The target is a DUF1488 domain-containing protein from Achromobacter.

Target sequence: MGAGPQRHIDGFQVGCEIVSLDAGVMAIEVIVSRPGNGGAQQQRWSLPRFVTFADADVARRHAELVLSGIVSVDASTGEPRYGIL

Starting nanobody (VHH), numbered sequentially along the chain: EVQLVESGGGVVQPGGSLRLSCAASGSTFSFLTLYWYRQAAGIERELIATILVDGVTDYVDSVKGRFTISRDNSENTMYLQMNSLRAEDTGLYYCAAFGIRRILGPGYWGQGTLVTVSS

All structures and binding outcomes here are computed predictions; none comes from an experiment.

The first variant is V56S/R101I/R102F. In the starting design, our baseline, V56 in CDR2 rests against target V58 and R61. In CDR3, R101 lies on target I84 and R102 grazes target Y82. Predicted affinity is much lower, and the substitutions are dropped. The variant cannot be placed reliably on the target, so its contacts are unknown. Serine may cover target V58 less well than valine, but the CDR3 changes could also be responsible.

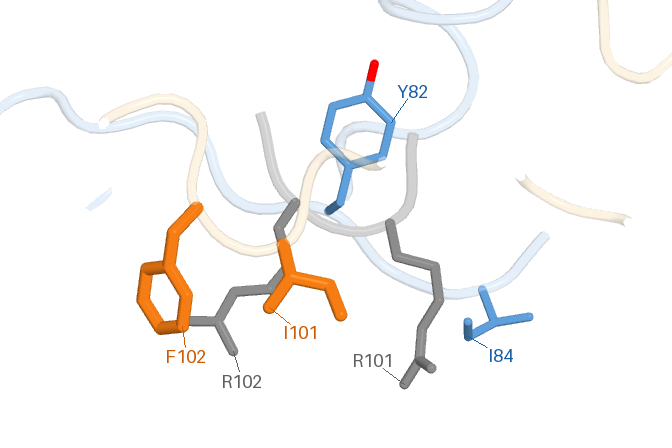
R101I/R102F overlaid on the baseline pose near target Y82 and I84, with old side chains gray, new ones orange and target residues blue. Each close-up shows one of several predicted models, with close polar atoms joined by dashes; the description keeps to bonds found in a majority of the models.

Y35F/D58N removes a hydroxyl and a charge. Y35 in CDR1 contacts target F50 and V51, while D58 in CDR2 hydrogen-bonds to the backbone of target A54 and D55, close to the latter's negative side chain. The pair is predicted to impair binding severely. No dependable complex emerges. Although asparagine removes a possible repulsion, it may accept backbone hydrogen bonds less well than a carboxylate, and the tyrosine hydroxyl may matter too.

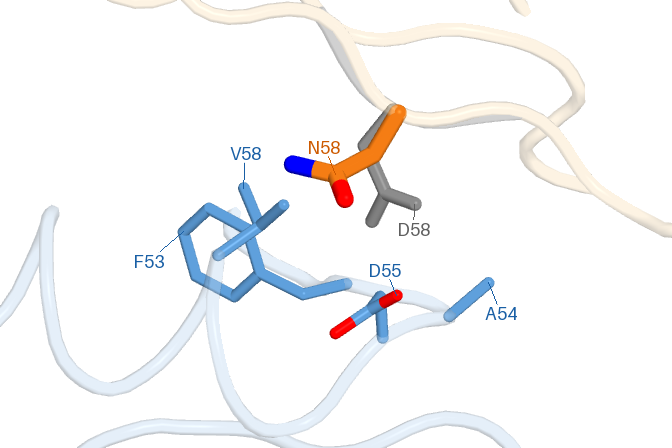
D58N overlaid on the baseline pose beside target F53, A54, D55 and V58.

F31M/T33N alters CDR1, where F31 brushes target I84 and T33 sits against target H62. This variant has lower predicted affinity. Its placement is uncertain, but one possibility is that the small, branched threonine fits the histidine ring better than asparagine does.

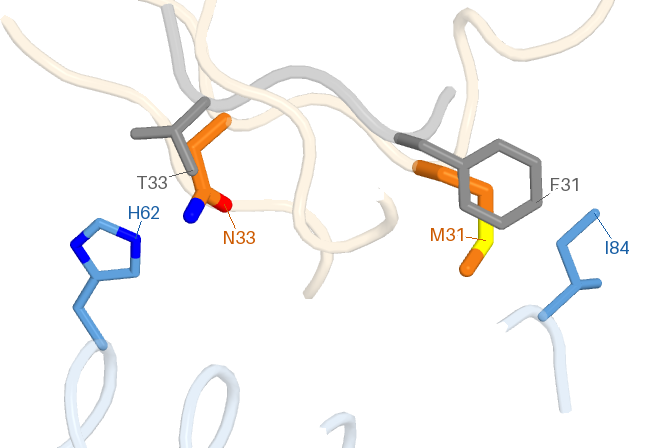
F31M/T33N with target H62 and I84.

D54S/L104A shortens two side chains. D54 in CDR2 forms a salt bridge with target R61, and L104 in CDR3 touches target W45 and E79. Together the substitutions are predicted to impair binding. There is no trustworthy structure to inspect. Serine cannot supply the charge for a salt bridge, a plausible cost that cannot be separated from the trimming of the leucine.

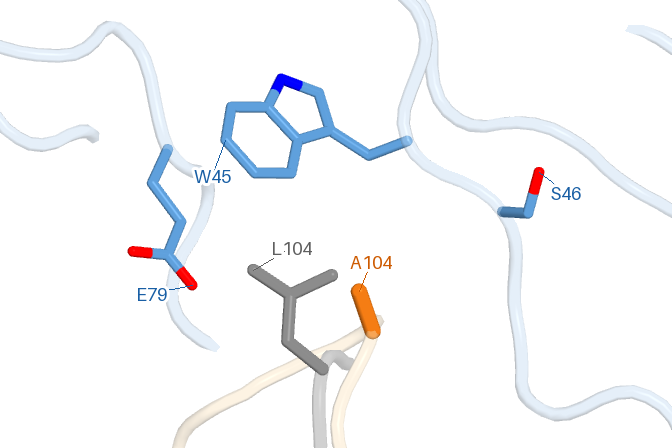
L104A beside target W45, S46 and E79.

In D58I/G107V, isoleucine replaces the aspartate that bonds to the backbone of target A54 and D55, and valine replaces a CDR3 glycine that skims target P48 and F50. Predicted affinity is far lower, with no well-defined binding mode. An isoleucine side chain cannot form hydrogen bonds, and valine may crowd or strain CDR3, so either could explain the loss.

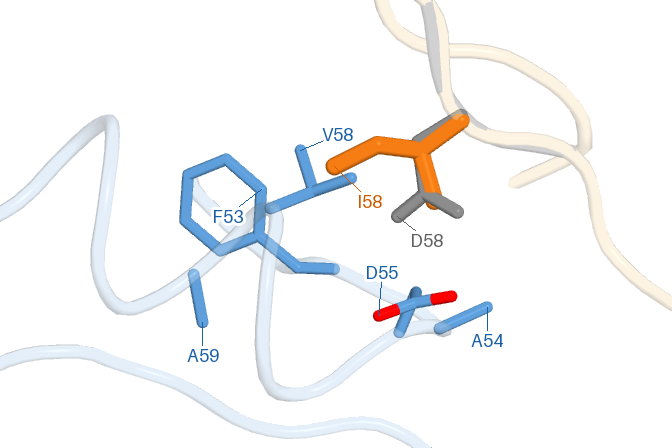
D58I overlaid on the baseline pose among target F53, A54, D55, V58 and A59.

Next comes T50L/R101Y. T50 in CDR2 touches target F53 and hydrogen-bonds to the backbone of target T52, while R101 lies on target I84. The pair is predicted to improve binding greatly, and this variant becomes the baseline. L50 keeps the contact with target F53, Y101 settles against target Y82, and binder Y35 now bonds to the backbone of target T52. Leucine probably offers the phenyl ring a better nonpolar partner while Y35 takes over the polar role, although the gain belongs to both substitutions together.

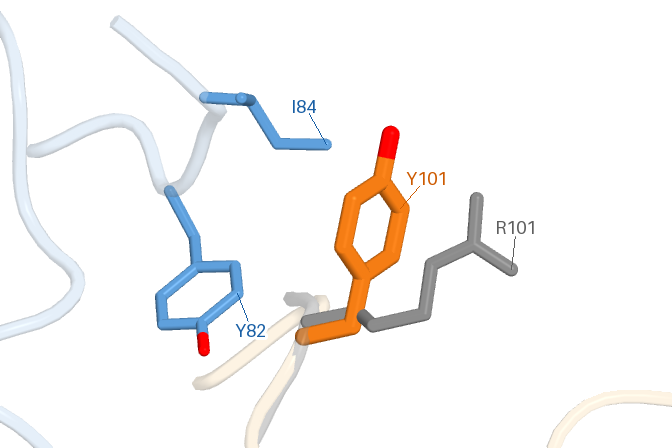
R101Y with target Y82 and I84.

L50I/Y101L/L104Y changes three contacting residues: L50 on target F53, Y101 on target Y82, and L104 on target W45 and E79. Predicted affinity is much lower than for the new baseline. I50 still meets target F53, and Y104 keeps its neighbors and adds a hydrogen bond to target E79, but L101 only grazes target Y82 and G83. Elsewhere, binder Y35 loses its backbone bond to target T52, and binder D54 its salt bridge to target R61. These losses appear to outweigh the added bond, a reason to look beyond the substituted residues.

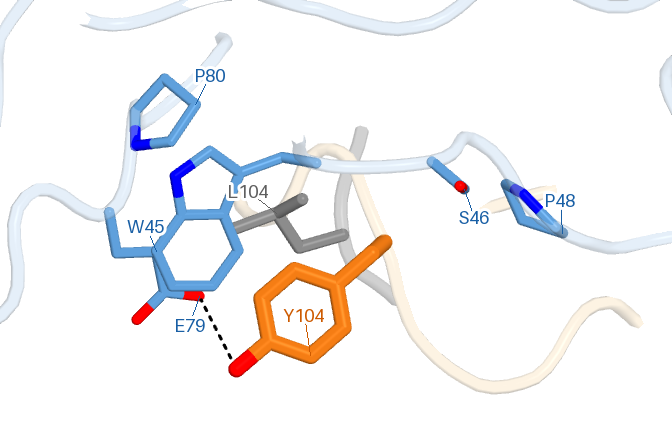
L104Y among target W45, S46, P48, E79 and P80.

V53P/G99S/Y101R spans two loops. V53 in CDR2 contacts target L65, G99 in CDR3 has no consistent partner, and Y101 rests on target Y82. Predicted affinity is higher, and all three substitutions enter the baseline. P53 stays on target L65, now joined by binder L52. S99 makes no lasting contact, and R101 only skims target L65, S68, G69 and Y82. Adding proline and removing glycine both restrict a backbone, so the loops may be better held in their binding shapes. Tyrosine at binder position 101 appears dispensable.

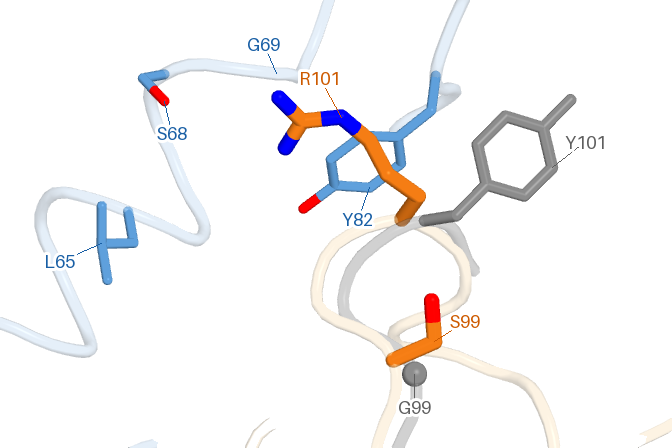
G99S/Y101R with target L65, S68, G69 and Y82.

Y35E/F98H replaces two aromatic residues that share target F50 and V51. Y35 also bonds to the backbone of target T52, and F98 in CDR3 reaches target L47, P48 and H62. The result is a far lower predicted affinity and no reliable complex. A charged glutamate and a polar histidine probably make poor covers for this largely hydrophobic patch.

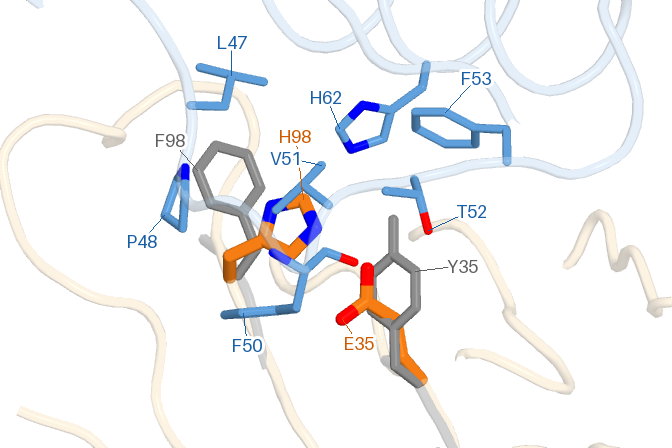
Y35E/F98H overlaid on the baseline pose near target L47, P48, F50, V51, T52 and H62.

I103P/L104F changes adjacent CDR3 residues. I103 nestles among target L47, V66, P80 and Y82, with L104 against target W45 and E79. Predicted affinity is about the same, and the baseline stands. P103 holds only target V66 and Y82, but F104 spreads over target V30, W45, L47 and P80, and binder F98 gains target V66. The larger ring seems to cover what proline gives up.

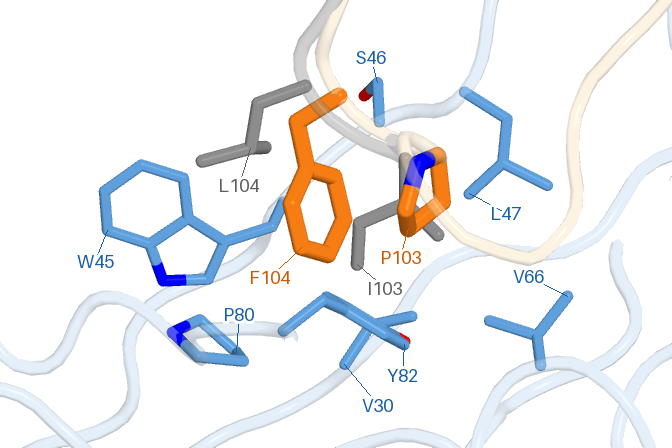
I103P/L104F among target V30, W45, L47, V66, P80 and Y82.

F98Q/I103V puts an amide in place of the ring lying on target L47, P48, F50, V51 and H62, and shortens the isoleucine beside target V66, P80 and Y82. The combination is predicted to impair binding sharply. Its contacts cannot be assigned with confidence. Since binder position 103 has just accepted a smaller residue, albeit with a larger neighbor, the loss of F98 is the likelier cause.

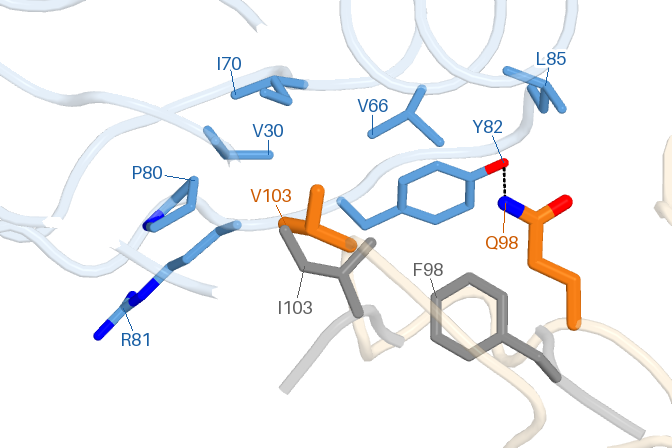
F98Q/I103V with target V30, V66, I70, P80 and Y82.

I103L/L104S returns to the isoleucine on target L47, V66, P80 and Y82 and the leucine on target W45 and E79. There is little change in predicted affinity, and neither substitution is kept. L103 contacts target V30, L47, P80 and Y82, whereas S104 scarcely reaches target E79. Binder F31 and R101 both pick up target L85, which may offset the lost contact with target W45.

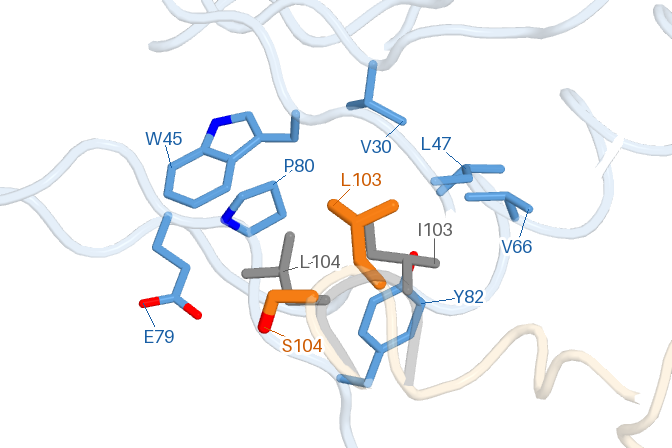
I103L/L104S among target V30, W45, L47, E79, P80 and Y82.

L50T/R101Y restores threonine where L50 meets target F53, and tyrosine where R101 lightly touches target L65, S68, G69 and Y82. Predicted affinity is lower. Y101 lies against target G69 and L85, but T50 makes only glancing contact with target T52 and F53. R101Y has now accompanied both a gain and a loss, which suggests that leucine at binder position 50 supplied much of the earlier benefit.

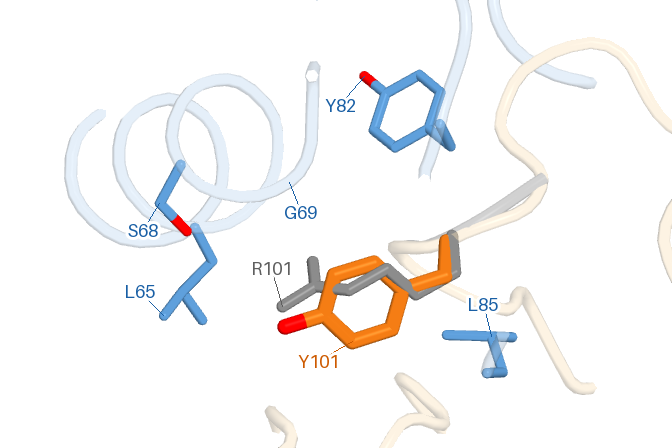
R101Y near target L65, S68, G69, Y82 and L85.

Y35N/R101G exchanges the tyrosine that covers target F50 and V51 and bonds to target T52, and removes the arginine side chain loosely held near target Y82. These changes are predicted to impair binding heavily, and the nanobody finds no convincing position. Asparagine is probably too short to reproduce both the packing and the hydrogen bond, while glycine may loosen CDR3.

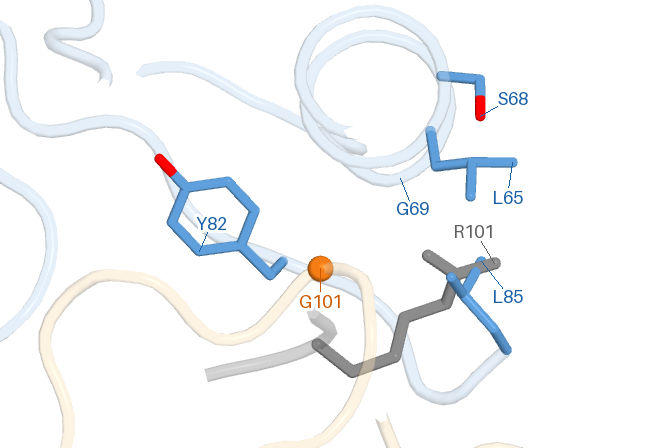
R101G near target L65, S68, G69, Y82 and L85.

Y59W/R101E enlarges a CDR2 residue that brushes target A54 and reverses the charge near target L65, S68, G69 and Y82. The variant's predicted affinity is lower. E101 rests on target Y82 and binder L104 gains target P80, but binder L52 loses target L65 and binder I100 loses target H62. Poorer coverage of the target helix may account for the decline.

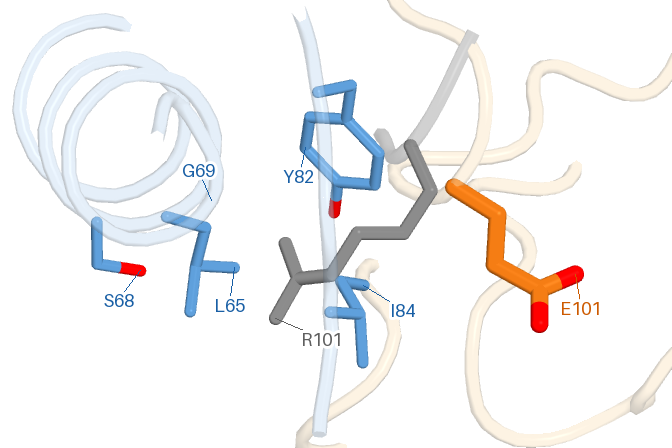
R101E with target L65, S68, G69, Y82 and I84.

D58A/R101S/G107Y replaces the aspartate bonded to the backbone of target A54 and D55, the arginine near target Y82, and the glycine next to target P48 and F50. Predicted affinity is much lower, so the baseline is retained. The bound arrangement is unresolved, but alanine cannot make the aspartate's hydrogen bonds, and tyrosine may not fit where glycine sits.

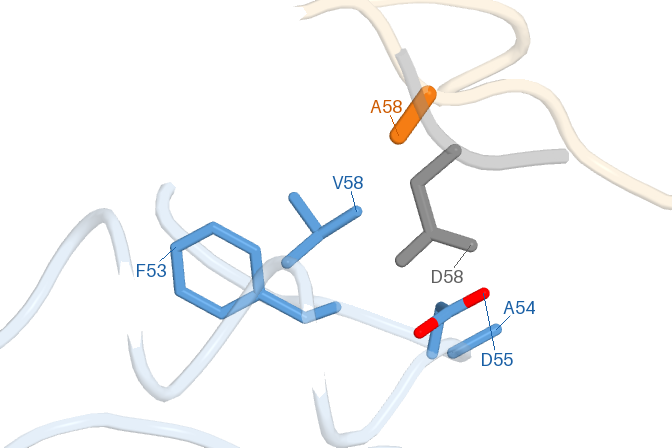
D58A beside target F53, A54, D55 and V58.

The best design is therefore T50L/V53P/G99S, with position 101 back to its original arginine. Its predicted affinity is much higher than that of the starting nanobody, and its interface is modelled with confidence.

Final sequence: EVQLVESGGGVVQPGGSLRLSCAASGSTFSFLTLYWYRQAAGIERELIALILPDGVTDYVDSVKGRFTISRDNSENTMYLQMNSLRAEDTGLYYCAAFSIRRILGPGYWGQGTLVTVSS

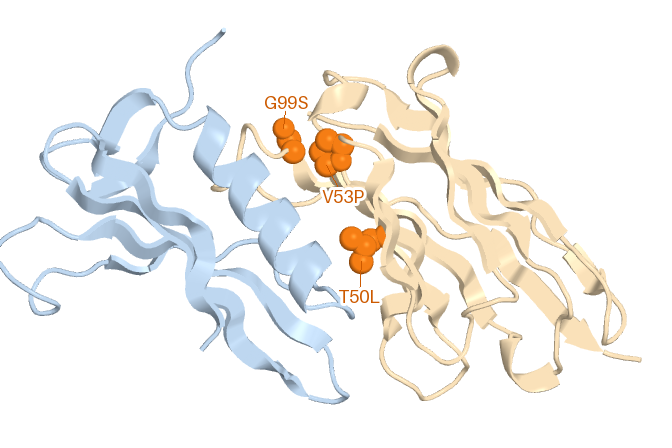
The whole final complex, with the target pale blue, the binder pale orange and the T50L/V53P/G99S side chains as orange spheres.

The predictions favor a binder that covers the target loop from L47 to F53 with aromatic and aliphatic side chains. Binder Y35, Y37, A96, F98 and W109 surround target F50, and binder L47 and L50 meet target F53. The two tyrosines also hydrogen-bond to the loop's backbone. Along the target helix, nonpolar binder residues L52, P53, V56 and I100 cover target V58, R61, H62 and L65, while binder T33 bonds to target H62. Two binder aspartates appear worth preserving: D54 for its salt bridge to target R61, and D58 for its backbone bonds to target A54 and D55, despite the nearby like charge.

In CDR3, the predictions allow several arrangements at binder positions 103 and 104, each keeping a nonpolar residue at 103 against target Y82, and they may favor less flexible residues at binder positions 53 and 99. They argue against exchanging binder Y35, L50 or F98 for more polar residues, removing either aspartate, or enlarging binder G107. Because every variant combines substitutions, each of these single-position preferences remains an inference.